The target is the bacterial transcription termination/antitermination protein NusG.

Target sequence: MAWYVIHTFTGHENKVKASIERRAVAQGIASKVHRVLVLTEEEMTGTRSGKKQIRRHKVYPGYIFLEMDLDDETRFLIRNTPGVTGFVGPDKQPVPLKADEVRTILEQVEGPEHPVKLLWNTGDVVRVTNGPFADFQGTIEEVNAAKEQVRVLISLFGRDTPVTLGFGDIEKIT

Starting minibinder sequence: MSPFERFRRRMAALYDNYERMARRNPAKRSGLDPIFFILVRMDLRAFDPSFTDEDVRAFIRQFQ

Every structure here is a computed model of the two proteins together, and every outcome is predicted rather than measured.

What does the binder mutation I38K do, given that I38, in helix 4, rests against the target's E101 and T104? It is predicted to be harmful. The lysine forms a salt bridge with E101 but leaves T104, suggesting that the charge pair does not repay the lost packing.

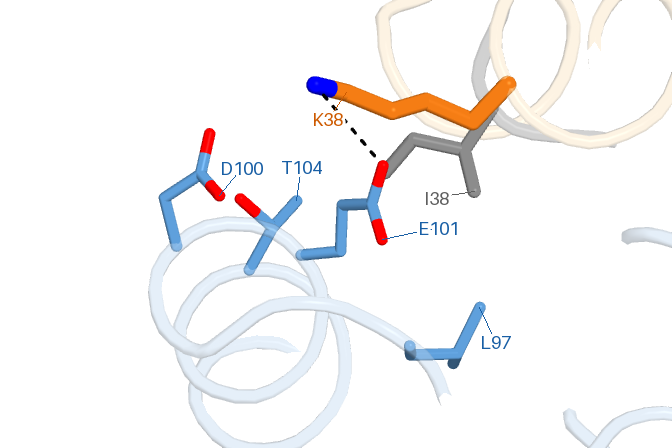
I38K, with the old side chain gray, the new one orange, and target residues including E101 and T104 blue. Only one of the repeated predictions is pictured each time, with dashes for its possible hydrogen bonds; the text counts only contacts that most of the models share.

What about N17D, I35G and L39A together? Binder N17 hydrogen-bonds to the target's V59 backbone, while I35 and L39 both touch target Y60 and F65. This mutant is predicted to be very harmful, with no reliable docking. Trimming two large hydrophobic side chains probably hollows out the interface.

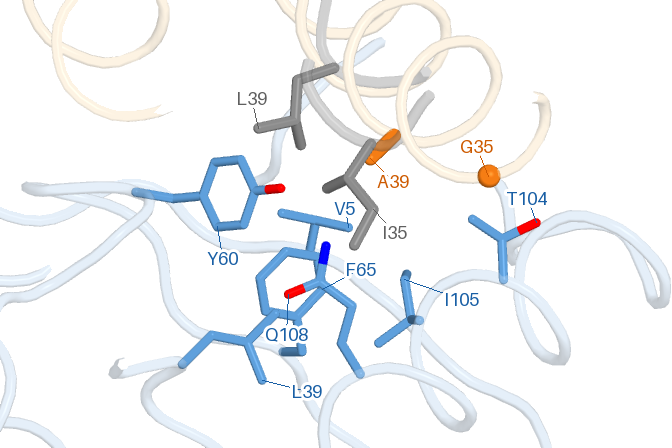
I35G and L39A, overlaid on the earlier pose, near target V5, Y60, F65 and I105.

How do K28P and L39Y fare, when K28 pairs with target E41 and binder L39 sits among target V5, Y60, Y63 and F65? They are predicted to be very harmful. No convincing complex emerges; proline may disturb helix 3, and tyrosine may crowd the leucine's site.

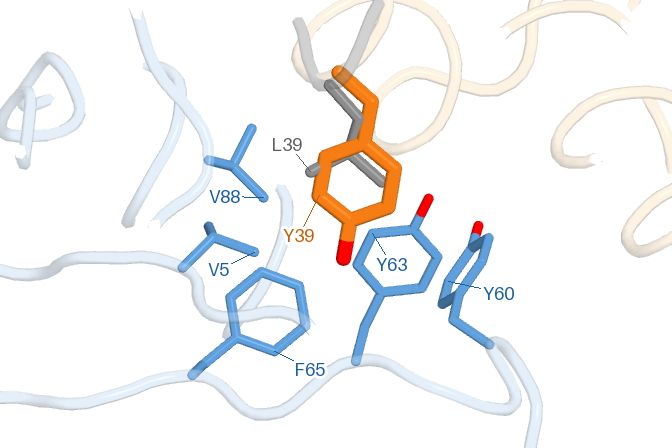
L39Y among target V5, Y60, Y63 and F65.

Binder L14, in helix 2, touches target Y60 and Y63, so what follows from L14Y? The prediction is that it is harmful. The tyrosine keeps only Y60, perhaps because its rigid ring cannot settle against both neighbors.

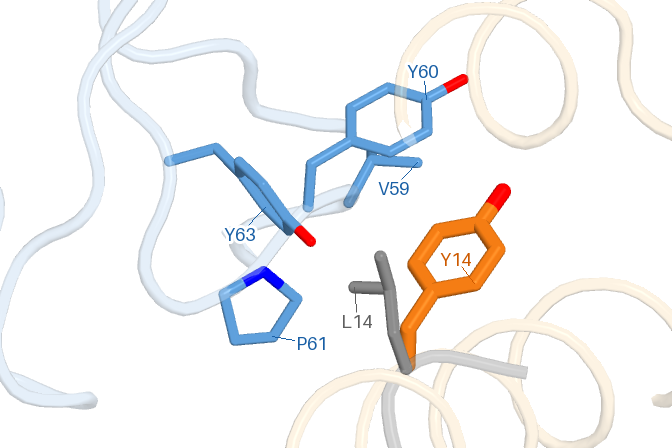
L14Y beside target Y60, P61 and Y63.

What if L14V and K28Q alter those contacts with the target's tyrosines and E41, while I35Y replaces a residue lying against target Y60, F65, I105 and Q108? The trio is predicted to be very harmful, leaving the binder's placement uncertain. Excess bulk at 35 is one possible cause.

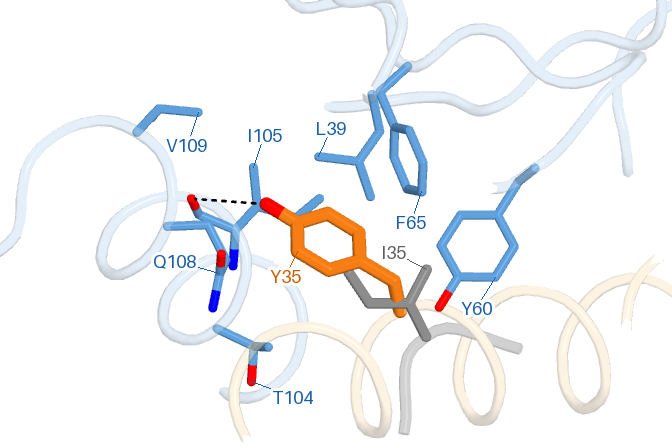
I35Y near target Y60, F65, I105 and Q108.

And I35V at the same site, with R10K, where the helix 1 arginine touches target H7 and hydrogen-bonds to Y63? This pair is predicted to be harmless but no gain, so the starting design remains the running best. Lysine only grazes H7, while valine retains target Y60, I105 and Q108, plausibly because it resembles isoleucine.

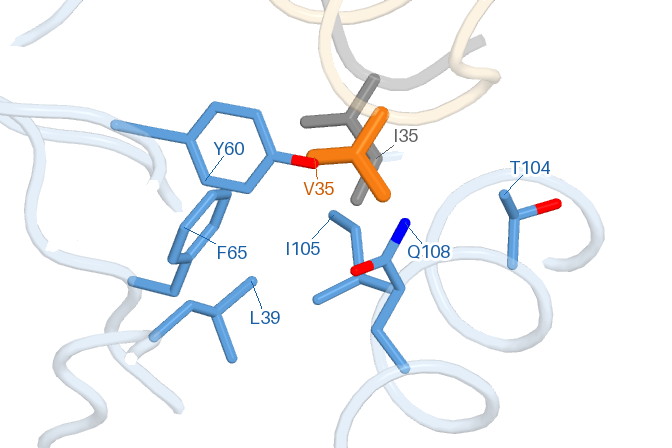
I35V near target Y60, T104, I105 and Q108.

What comes of Y18L and M21I in helix 2, where Y18 has no lasting contact and M21 touches target E41, H57 and V59? The mutant is predicted to be helpful and becomes the running best. L18 reaches target Y60, I21 keeps E41 and V59, and the backbone of binder L32 hydrogen-bonds to Y60 in place of binder D33. A closer hydrophobic fit may be responsible, though neither mutation is tested alone.

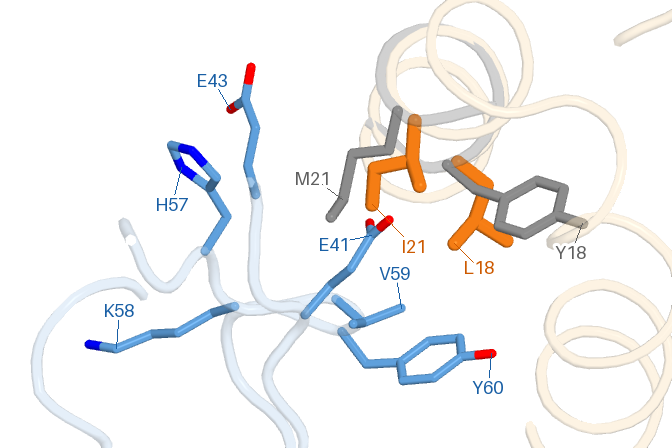
Y18L and M21I near target E41, H57, V59 and Y60.

How does this design take N17H, L39Q and R41N? N17 bonds to the target backbone at K58 and V59, binder L39 occupies the aromatic patch around target F65, and R41 pairs with target E101. The combination is predicted to be very harmful and yields no dependable pose. Burying a polar amide at 39 is a likely cost, as is losing the salt bridge.

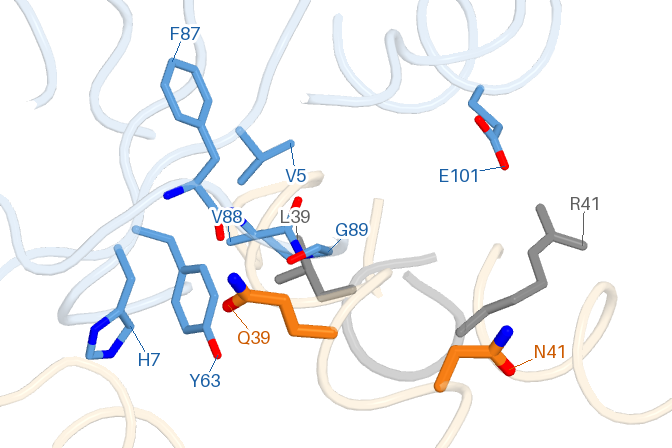
L39Q and R41N, overlaid on the earlier pose, near target V5, Y63, V88 and E101.

What happens with M11N, at a binder loop residue that leans on target Y63? It is predicted to be helpful and is carried forward. The asparagine makes no steady contact, but the binder shifts: L14 moves to target H7, L18 meets target Y63, and N17 bonds to the target's P61 backbone. Removing methionine may permit a better seating.

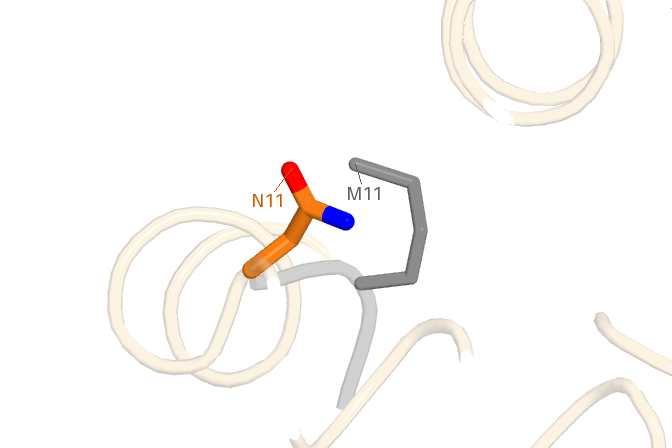
M11N, with the old binder overlaid on the new pose and no target residue near enough to draw.

Binder K28 now lacks a steady partner, so what does K28Y do? It is predicted to be harmless, changing little, and is not kept. The ring lies against target Y60, apparently adding little to a residue that is already well covered.

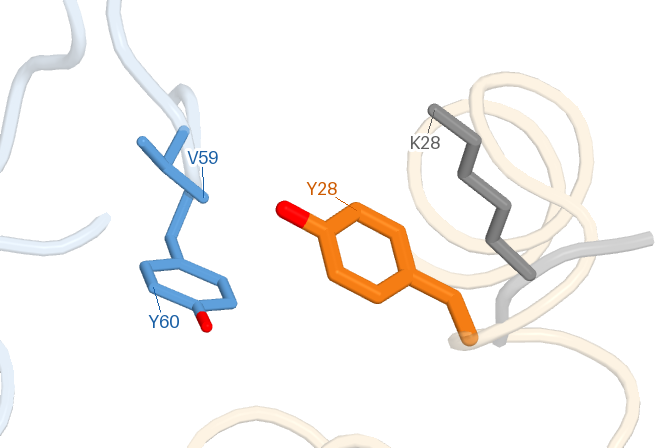
K28Y near target V59 and Y60, with the old binder overlaid on the new pose.

What of R29Q, L39E and A46E, when binder R29 has no lasting contact, L39 fills the aromatic patch and A46 grazes target G89? Together they are predicted to be very harmful. The model finds no clear binding mode, probably in part because a charge at 39 is costly to bury.

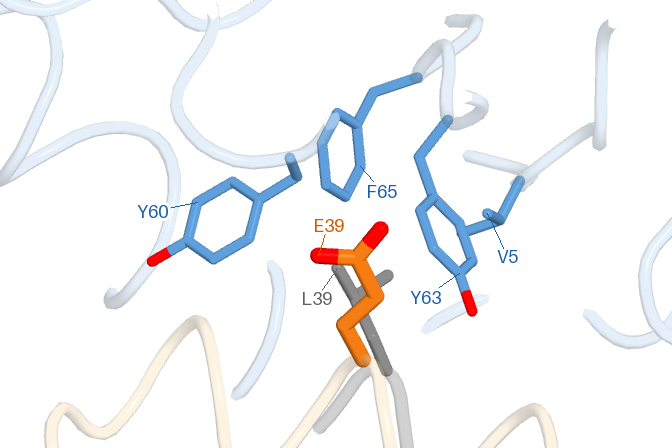
L39E, overlaid on the earlier pose, among target V5, Y60, Y63 and F65.

What if K28Y returns with S50T in a loop and I60L in helix 5, all at positions without steady target contacts? This mutant is predicted to be helpful, and all three mutations join the running best. Y28 only brushes target V59 and Y60, and the other two still have no partner, so the contacts do not explain the gain.

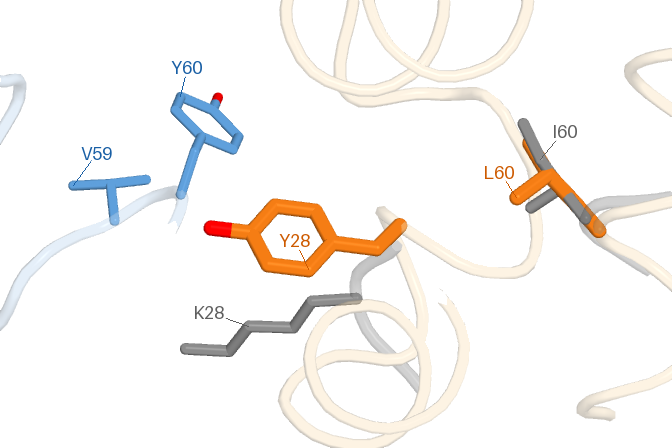
K28Y and I60L, with target V59 and Y60 and the old binder overlaid on the new pose.

How do L18V and Y28R compare, with L18 resting on target Y63 and Y28 making that light contact? They are predicted to be harmless, without benefit, and are left behind. Valine scarcely reaches Y63, while arginine bonds to the target's V59 backbone; the loss and gain may cancel.

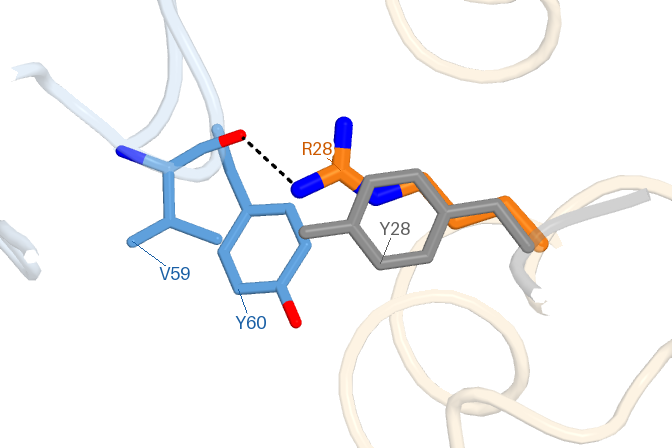
Y28R beside target V59 and Y60.

In helix 4, F36 touches target Y60 and D43 hydrogen-bonds to target H7 and Y63, so what do F36Q and D43S bring? The pair is predicted to be very harmful. Glutamine merely skims Y60, and serine makes neither hydrogen bond. Lost aromatic packing, shorter polar reach or both could account for it.

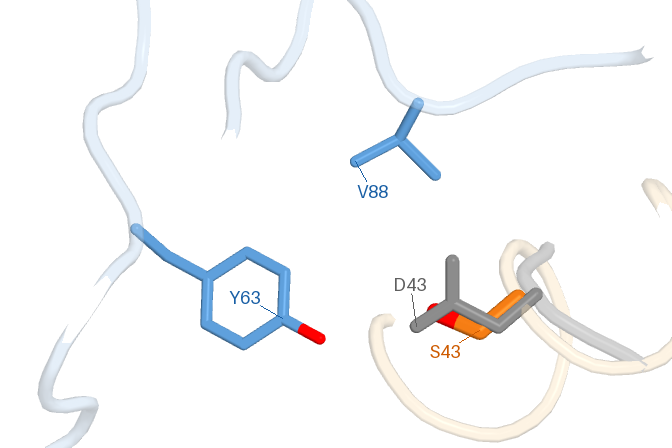
D43S near target Y63 and V88, with the old binder overlaid on the new pose.

What results from L18A, I35K and M42I? L18 meets target Y63, I35 meets target L39, Y60, I105 and Q108, and M42 meets target V5, V88 and L97. The mutant is predicted to be very harmful and cannot be placed with confidence. Lysine in a largely nonpolar site is a plausible culprit, though all three mutations could disturb packing.

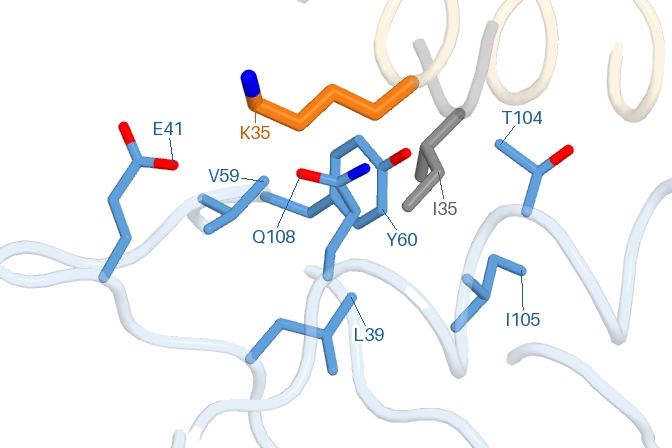
I35K near target L39, Y60, I105 and Q108.

What about N17H, P34G and L39M, where the old residues contact the target's P61 backbone, T104 and aromatic patch, respectively? These are predicted to be very harmful. Methionine keeps leucine's partners, but histidine trades the backbone bond for contact with target Y63, and glycine hardly reaches T104. The missing bond or a more flexible helix 4 may be to blame.

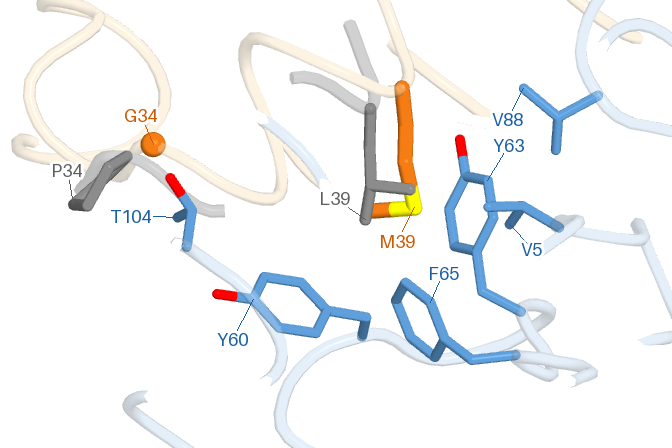
L39M and P34G near target V5, Y60, Y63, F65 and T104.

Binder I21 now nestles against target Y60, P61 and Y63, so how does I21K fare? Even alone, it is predicted to be very harmful. Lysine keeps Y63 and bonds to the P61 backbone, but binder N17 and R24 lose their bonds to the target backbone and L18 leaves Y63. The site seems to prefer a nonpolar side chain.

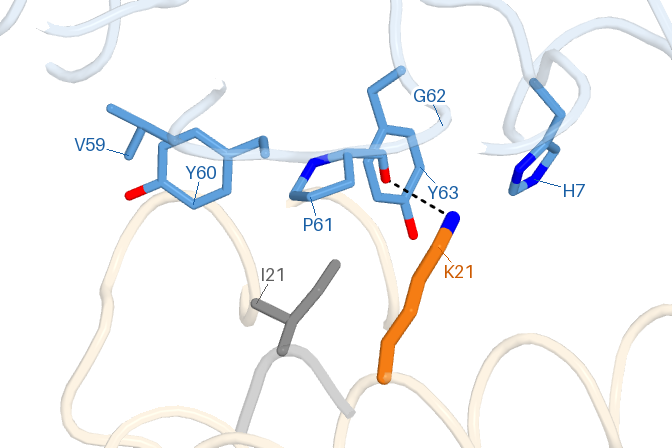
I21K near target Y60, P61, G62 and Y63.

What do N17A and R24Y do, replacing residues that hydrogen-bond to the target backbone at P61 and K58? They are predicted to be harmful. Neither replacement holds a steady contact, suggesting that these polar links help position helix 2.

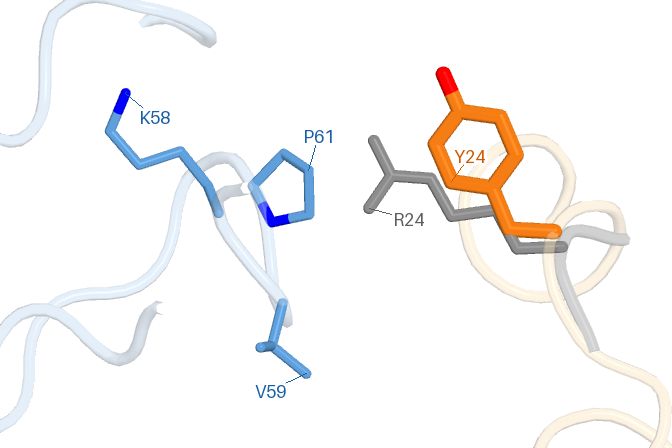
R24Y near target K58, V59 and P61.

The best design overall carries M11N, Y18L, M21I, K28Y, S50T and I60L. It is predicted to bind far better than the start, with a confidently modeled interface.

Final sequence: MSPFERFRRRNAALYDNLERIARRNPAYRSGLDPIFFILVRMDLRAFDPTFTDEDVRAFLRQFQ

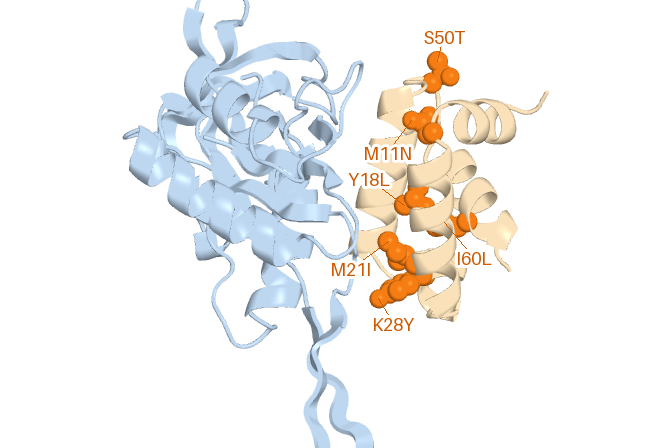
The final complex, with the target pale blue, the binder pale orange and the mutated side chains as orange spheres.

The predictions favor a binder that covers NusG's Y60, Y63 and F65 and their nonpolar neighbors with well-fitted hydrophobic side chains. On binder helix 4, that means leucine at 39, isoleucine or valine at 35, and I38, with F36 and M42 retained alongside. On helix 2, they favor aliphatic residues at 18 and 21, with asparagine rather than methionine at nearby loop position 11.

Around this core, the favored design keeps polar links from binder D43 to target H7 and Y63, from N17 and R24 to the target backbone, and from R41 to target E101. The predictions discourage charged, polar, tiny or aromatic replacements at binder 35 and 39, although that evidence comes entirely from combined mutations. They also discourage trading hydrophobic packing at 21 or 38 for lysine, even when it brings a new hydrogen bond or salt bridge.